A tryptophan on one strand of a PilZ domain-containing protein from Novosphingobium marks the site studied here. An isoleucine sits beside it, with several arginines nearby. The binder is a helical minibinder of 63 residues. All structures and binding effects described here come from computation, and none is an experimental observation.

Target sequence: MTTKSPQDIYELAAQEDRSAIRQRISIPAGFRASGTKGFQTAVRDLSLSGFSATAISRIPPRTMCWLTLPEMEALPARVIWWEDGLVGCAFEQLLNPTVLETVLARWRSQGSAPGN

Starting binder sequence: NSSESAVEFMREVFERKARENPGNPEVQRLLRAFRRLVREGASPRPFFAVYLRFIRVIRELAQ

The two are predicted to dock like this:
């Protein structure tokens, strides 16, 4: 007979993030790491506190960076990790919730705005 | 070492901000979750989810 090990609440948070069939987004965006010209990319996850985006080349943790979402000013962020062609960053200040909702509503079903 | 550096960066921020908010139960719960992930050697993505939730909580408290 086996019993479950005690579960920590942290495992639920990690499992929810890992197990959710996350609606994948592909928001065209500018990304620039400090000291570089930057490049156009696709944001894959976006929240009030951070984002992940495609980045073929590694970018070191702690690097200051800027994300420019469509029709928006550049948003300052800090690189947290890079793995498997993705960079994960935390915003220096939380996004405005209305802005986040608007961006997600525009792009949540495809890689570009419908155009209307 | 990039993976080690990413986790170390998150840990530094986590622990500093937790010290600044010692009575907040959600902050302490998230710190414990983060520390468990560090001990287990998880990949950066599970750390990031916990880290971003922590950052949101911290920023909302500062407002």
């Amino acid at each position: 007979m086996t019993t479950k090990s005690p579960q920590d609440i942290y495992e639920l948070a990690a499992q929810e993030d890992r197990s959710a069939i996350r609606q994948r987004i592909s928001i065209p965006a500018g990304f620039r790491a400090s000291g570089t010209k930057g490049f156009q990319t696709a944001v894959r996850d976006l929240s009030l506190s951070g984002f992940s985006a495609t980045a073929i080349s590694r970018i070191p943790p702690r690097t200051m960076c800027w994300l420019t979402l469509p029709e928006m000013e550049a948003l300052p962020a800090r690189v947290i990790w890079w793995e498997d062609g993705l960079v994960g960053c935390a915003f220096e200040q939380l996004l405005n919730p209305t802005v986040l909702e608007t961006v997600l509503a525009r792009w949540r079903s495809q890689g570009s705005a419908p155009g209307n | 070492n990039s993976s080690e550096s990413a986790v170390e960066f998150m840990r530094e921020v986590f622990e500093r901000k937790a010290r600044e908010n010692p009575g907040n139960p959600e902050v302490q719960r998230l710190l414990r979750a983060f520390r468990r992930l560090v001990r287990e050697g998880a990949s950066p993505r599970p750390f990031f989810a916990v880290y971003l939730r922590f950052i949101r909580v911290i920023r909302e408290l500062a407002q």

At the start, binder helices 1 and 3 meet over the target's Ile80 and Trp81. Helix 1 also reaches the target's Arg58 and Arg62, while helix 3 continues past its Ser49 toward Leu94. Substitutions always refer to the binder, and each design is compared with the working design, the best one so far.

## Design 1: position 5

What does p.Ser5Glu do in helix 1? It is predicted to boost binding, and this becomes the working design. Serine only grazes the target's Pro61, whereas glutamate rests against it and forms a salt bridge with the target's Arg58. The longer, negative side chain probably suits this positive edge of the site.

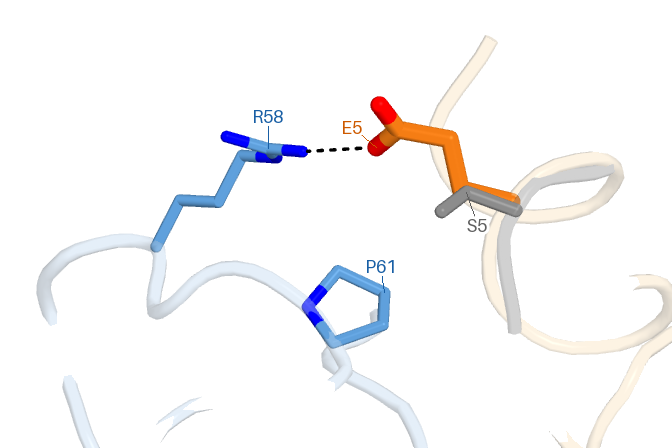
The p.Ser5Glu substitution beside target Arg58 and Pro61, with the old side chain gray, the new one orange and target residues blue. Only one of the repeated predictions is pictured each time, with dashes for its possible hydrogen bonds; the text counts only contacts that most of the models share.

## Design 2: position 45

How does p.Arg45Glu fare in helix 3? This charge reversal is predicted to diminish binding. Both side chains lie against the target's Trp81, so the contacts do not explain the loss. Glutamate may be repelled by the target's nearby Glu83.

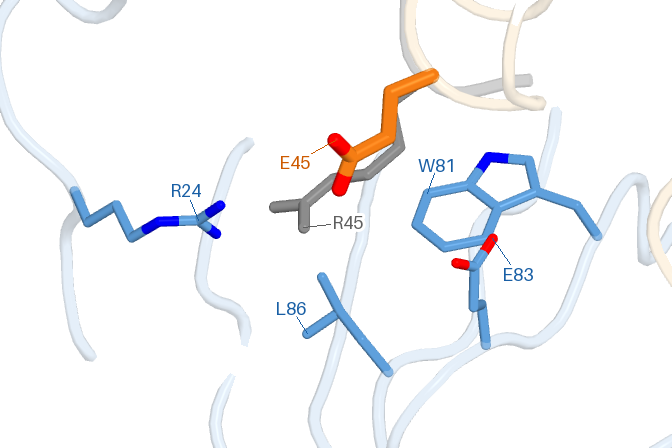
The p.Arg45Glu substitution with target Arg24, Trp81, Glu83 and Leu86.

## Design 3: positions 5, 29 and 32

What follows from p.Glu5Pro + p.Arg29Lys + p.Arg32Tyr? Together they are predicted to diminish binding. Proline gives up the salt bridge to the target's Arg58, only skims Pro61 and may disturb helix 1. Neither new helix 2 residue holds a lasting target contact, so position 5 is the likeliest cause.

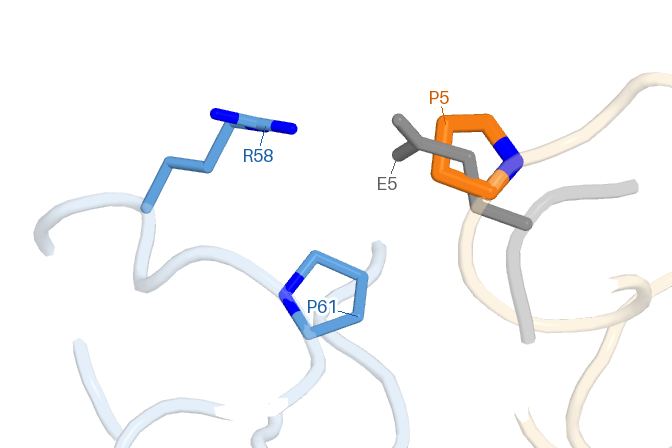
The p.Glu5Pro substitution near target Arg58 and Pro61.

## Design 4: positions 2 and 6

What happens with p.Ser2Asp + p.Ala6Ser? The pair is predicted to boost binding and joins the working design. Asp2 replaces a hydrogen bond to the target's Arg58 with a salt bridge and close packing. Ser6 stays against the target's Trp81 and adds a hydrogen bond to the Ile80 backbone. The binder's Glu5 also gains a bridge to target Arg62. Either substitution could be responsible.

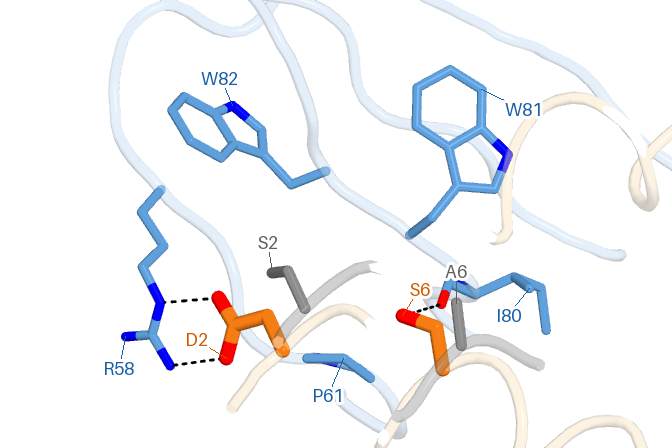
The p.Ser2Asp + p.Ala6Ser substitutions with target Arg58, Pro61, Ile80 and Trp81.

## Design 5: position 13

Does p.Val13Asp matter in helix 1? Predicted binding stays about level, and the working design keeps valine. Neither residue has a persistent contact with the target, so the added charge has no evident partner. The binder's Arg59 loses contacts with target Phe91 and Glu92, and its Arg36 picks up target Pro6, with little net effect.

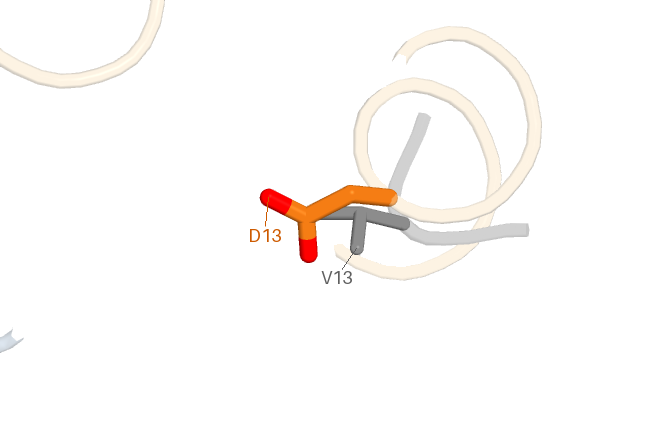
The p.Val13Asp substitution, with no target residue near enough to draw.

## Design 6: positions 9, 27 and 60

What is the effect of p.Phe9Glu + p.Val27Ala + p.Glu60Gln? They are predicted to diminish binding sharply. Phe9 covers the target's Arg62, Arg78 and Ile80, but glutamate reaches only Arg62, and the binder's Glu12 loses its salt bridge to that arginine. Position 27 is off the interface and position 60 at its fringe, so lost nonpolar cover at position 9 is the main suspect.

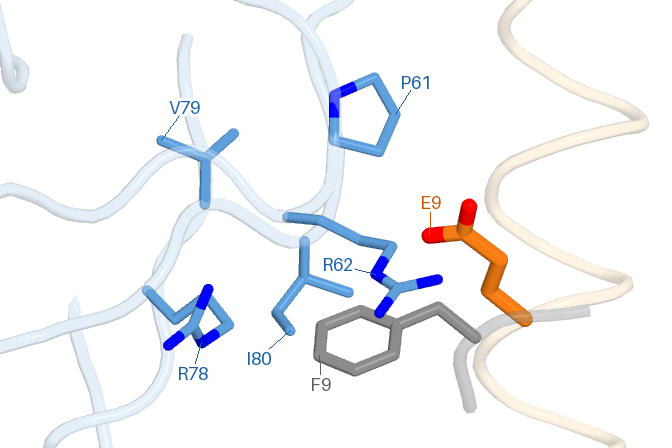
The p.Phe9Glu substitution with target Arg62, Arg78 and Ile80.

## Design 7: position 60

What does p.Glu60Gln do alone? It is predicted to leave binding essentially unchanged and is not kept. Both side chains merely brush the target's Leu94 from helix 3. This strengthens the case against Glu9 in the previous design, although Ala27 remains untested alone.

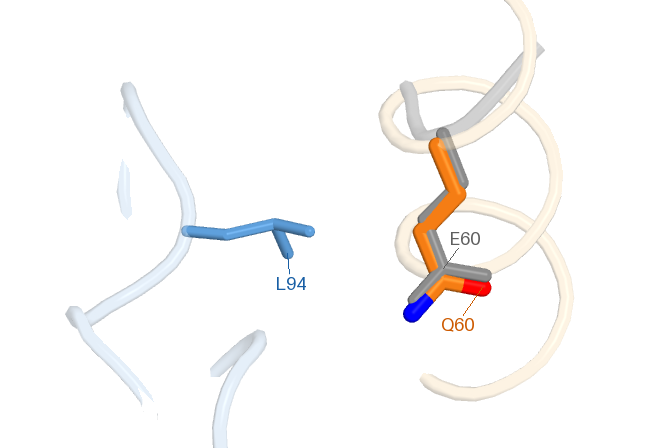
The p.Glu60Gln substitution beside target Leu94.

## Design 8: positions 8, 9 and 30

How does the binder respond to p.Glu8Arg + p.Phe9Lys + p.Leu30Ile? The set is predicted to diminish binding greatly, and no reliable bound arrangement emerges. Arg8 and Lys9 would bring positive charge toward the target's Arg62 while removing the ring that covers Ile80. Leu30, in helix 2, previously contacts the target's Tyr10, so its replacement may also contribute.

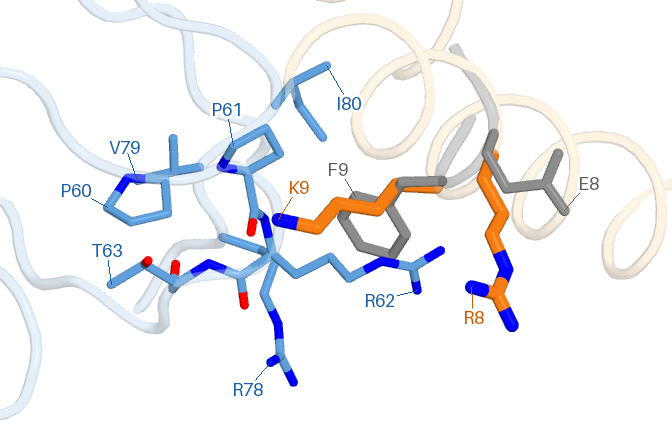
The p.Glu8Arg + p.Phe9Lys substitutions laid onto the earlier design's pose, near target Arg62, Arg78 and Ile80.

## Design 9: positions 2, 51 and 52

What comes of p.Asp2Pro + p.Tyr51Ser + p.Leu52Phe? They are predicted to diminish binding severely, leaving the binder's placement uncertain. Proline cannot bridge to the target's Arg58, and serine is probably too short to replace Tyr51 against Ile80. Phenylalanine may crowd the target's Ser49, Gly50 and Ala90, where Leu52 fits. These possibilities cannot be separated here.

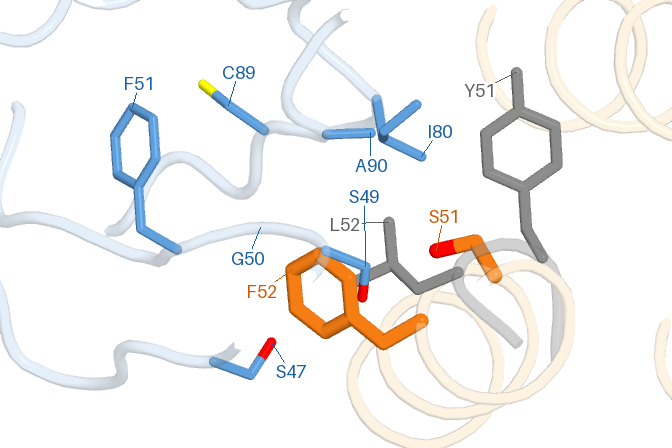
The p.Tyr51Ser + p.Leu52Phe substitutions with target Ser49, Gly50, Ile80 and Ala90.

## Design 10: positions 2, 9 and 45

Where does p.Asp2Val + p.Phe9Ser + p.Arg45Leu lead? This combination is predicted to diminish binding by a wide margin, with no trustworthy model of the complex. It removes the charge facing target Arg58, the ring over Ile80 and the arginine against Trp81. Any of these losses could matter.

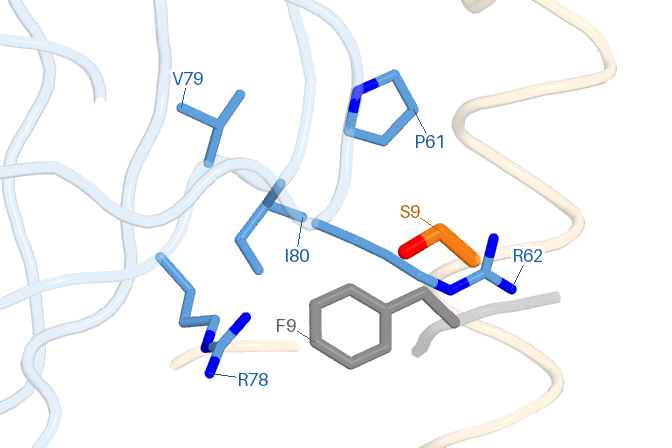
The p.Phe9Ser substitution near target Arg62, Arg78 and Ile80.

## Design 11: position 48

What does p.Phe48Asn do in helix 3? On its own, it is predicted to diminish binding steeply. Phenylalanine lies across the target's Ile80, Trp81, Gly88 and Cys89. Asparagine keeps only Trp81, adding a hydrogen bond to it, and the binder's Phe9 slips off Ile80. That new bond apparently cannot repay the loss of broad nonpolar contact.

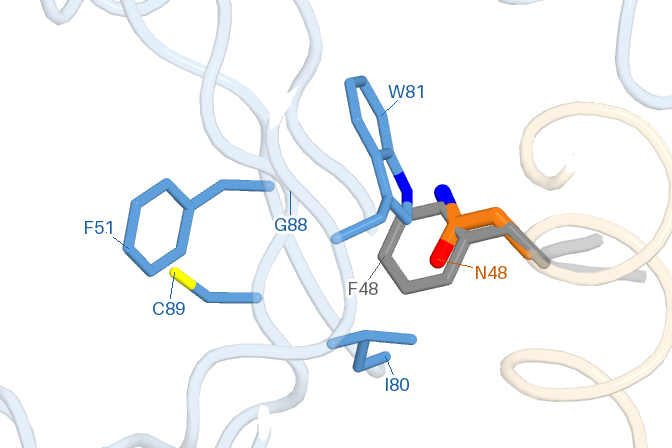
The p.Phe48Asn substitution with target Ile80, Trp81, Gly88 and Cys89.

## Design 12: position 6

How does p.Ser6Asp turn out? It is predicted to diminish binding heavily, and the binder finds no dependable position. Ser6 tucks against the target's Trp81 and donates a hydrogen bond to the Ile80 backbone. Aspartate is larger, cannot donate that bond and would probably bury a charge in a tight space.

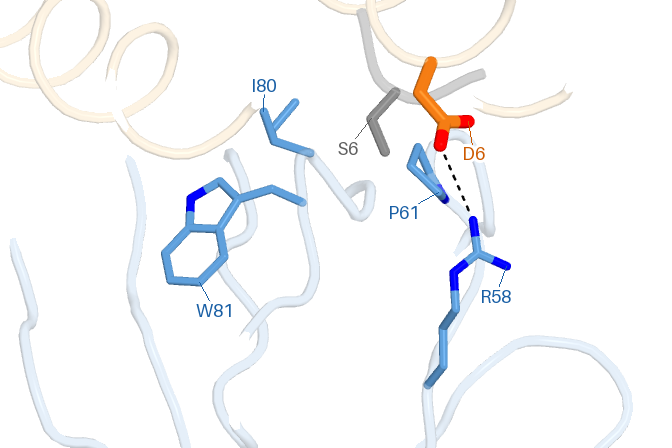
The p.Ser6Asp substitution near target Ile80 and Trp81.

## Design 13: positions 9, 33 and 55

What results from p.Phe9Leu + p.Ala33Lys + p.Ile55Leu? The trio is predicted to boost binding, and all are carried forward. Leu9 still covers the target's Arg62 and Ile80, suggesting that an aromatic ring is unnecessary. Lys33 loses alanine's contacts with target Pro6 and Tyr10, and Leu55 sits more loosely at target Ser49. The contacts offer no clear reason for the gain.

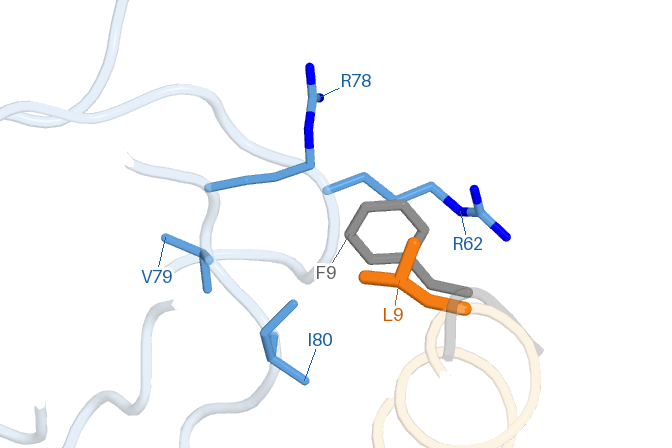
The p.Phe9Leu substitution with target Arg62, Arg78 and Ile80.

## Design 14: positions 6, 47 and 58

What about p.Ser6Ala + p.Phe47Leu + p.Ile58Val? These are predicted to boost binding and enter the working design. The restored Ala6 rests on the target's Trp81 without serine's hydrogen bond to Ile80, so that bond looks dispensable. Binder positions 47 and 58 have no steady target contact before or after. They may alter packing within the binder, but the source of the gain is unclear.

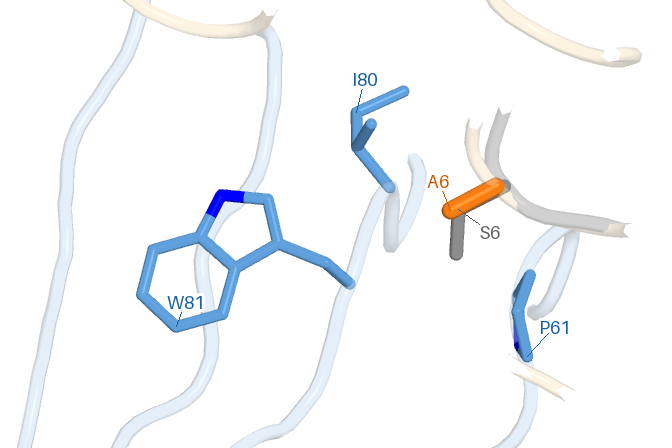
The p.Ser6Ala substitution with target Pro61, Ile80 and Trp81.

## Design 15: positions 9 and 51

How does p.Leu9Glu + p.Tyr51Phe compare? The pair is predicted to diminish binding. Glu9 gains a salt bridge to the target's Arg62 but abandons Arg78 and Ile80, both of which Leu9 now contacts. The binder's Phe51 meets Ile80 just as tyrosine does. As in design 6, uncovering Ile80 at position 9 is the likelier cause.

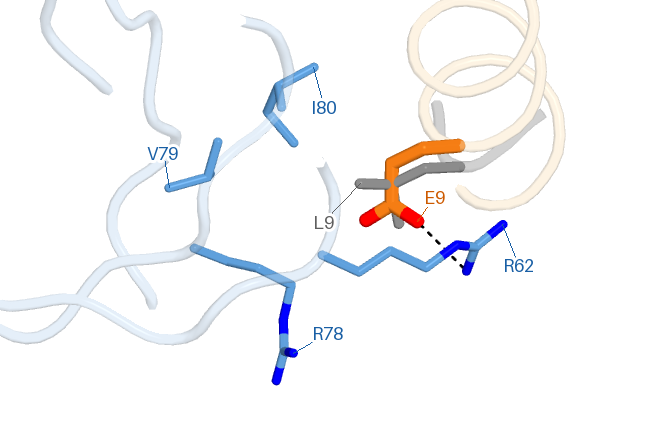
The p.Leu9Glu substitution with target Arg62, Arg78 and Ile80.

## Design 16: positions 6, 45 and 63

What effect has p.Ala6Asn + p.Arg45Phe + p.Gln63Gly? They are predicted to diminish binding drastically, and no convincing complex forms. Ala6 and Arg45 both rest on the target's Trp81, whereas the terminal Gln63 hardly reaches Leu94. Asparagine may be too large for position 6, as aspartate seems to be, though losing Arg45 could also hurt.

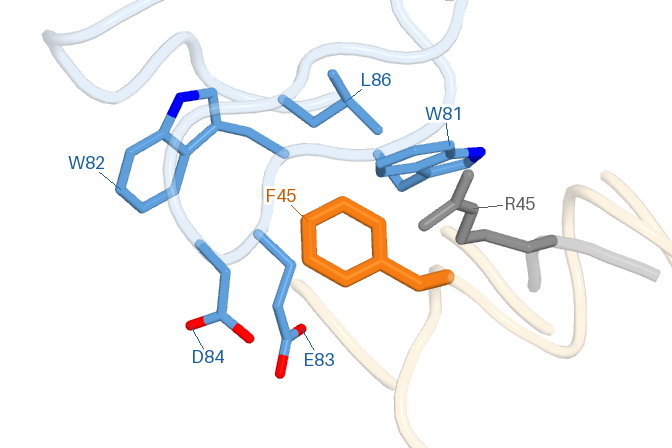
The p.Arg45Phe substitution near target Trp81, Glu83 and Leu86.

## Design 17: positions 52 and 53

What happens with p.Leu52Asn + p.Arg53Gln in helix 3? They are predicted to diminish binding markedly. Asn52 still hydrogen-bonds to the target's Ser49 but loses leucine's packing on Ser49, Gly50 and Ala90. The binder's Tyr51 also leaves target Ile80. Position 53 stays clear of the target, which points to the missing leucine.

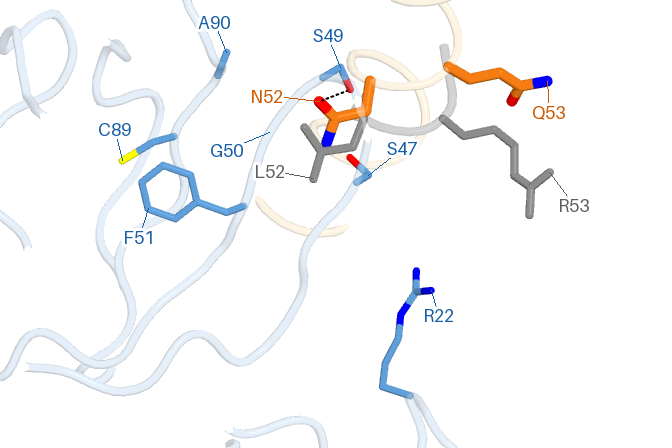
The p.Leu52Asn + p.Arg53Gln substitutions with target Ser49, Gly50 and Ala90.

## Design 18: positions 48 and 56

Does p.Phe48Tyr + p.Arg56His shift the balance? Predicted binding is much the same, so the working design stands. Tyr48 keeps the ring's contacts and adds hydrogen bonds to the backbone of target Phe51 and Cys89. His56 retains target Leu48 and reaches Leu94, while binder Ala6 loses Trp81. The cost of burying a hydroxyl may offset the new bonds.

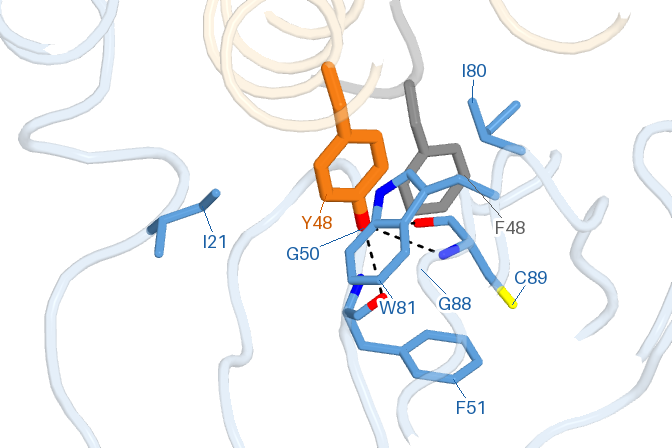
The p.Phe48Tyr substitution with target Phe51, Ile80, Trp81 and Cys89.

## Design 19: positions 5 and 60

What does p.Glu5Ala + p.Glu60Gln bring? Binding is predicted to hold roughly steady, and neither is kept. Ala5 stays on the target's Pro61 but drops the salt bridge to Arg62, while position 60 remains peripheral. Glu5's charge may matter less now that binder Asp2 and Glu12 pair with the target's Arg58 and Arg62.

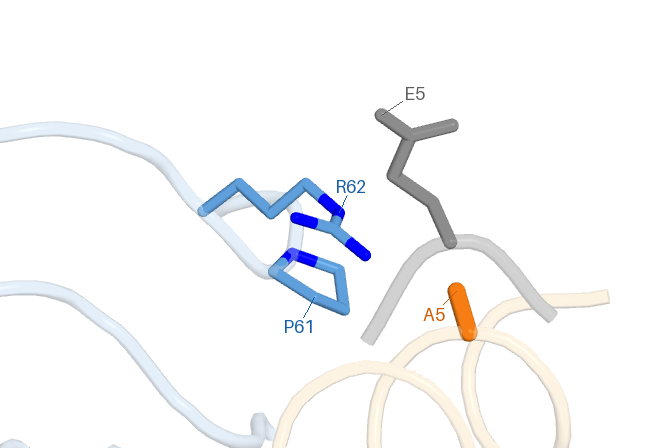
The p.Glu5Ala substitution with target Pro61 and Arg62.

## What this target wants

The best overall is design 14, with a confidently modelled interface and far better predicted binding than the start. It carries p.Ser2Asp + p.Ser5Glu + p.Phe9Leu + p.Ala33Lys + p.Phe47Leu + p.Ile55Leu + p.Ile58Val.

Final binder sequence: NDSEEAVELMREVFERKARENPGNPEVQRLLRKFRRLVREGASPRPLFAVYLRFLRVVRELAQ

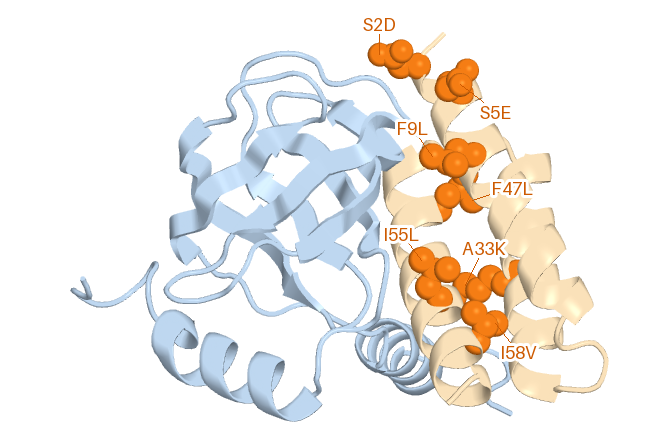
The final complex, with the target pale blue, the binder pale orange and side chains that differ from the start as orange spheres.

The predictions favor nonpolar cover over the target's Ile80 and Trp81. On the binder, that means an aromatic ring at position 48, leucine or phenylalanine at 9, and small alanine or serine at 6, supported by Met10 and Tyr51. Leu52 suits the neighboring target surface of Ser49, Gly50 and Ala90.

Around this core, the predictions favor acidic binder residues at positions 2, 5 and 12, facing the target's Arg58 and Arg62, although the charge at 5 appears optional in the final design. Arginine is preferred to glutamate at binder position 45, while 13 and 60 tolerate the substitutions tried.

The predictions argue against charged or small polar side chains at binder positions 9, 48 and 52, and against larger polar ones at 6. In these models, a new hydrogen bond or salt bridge does not make up for lost packing at the center of the site.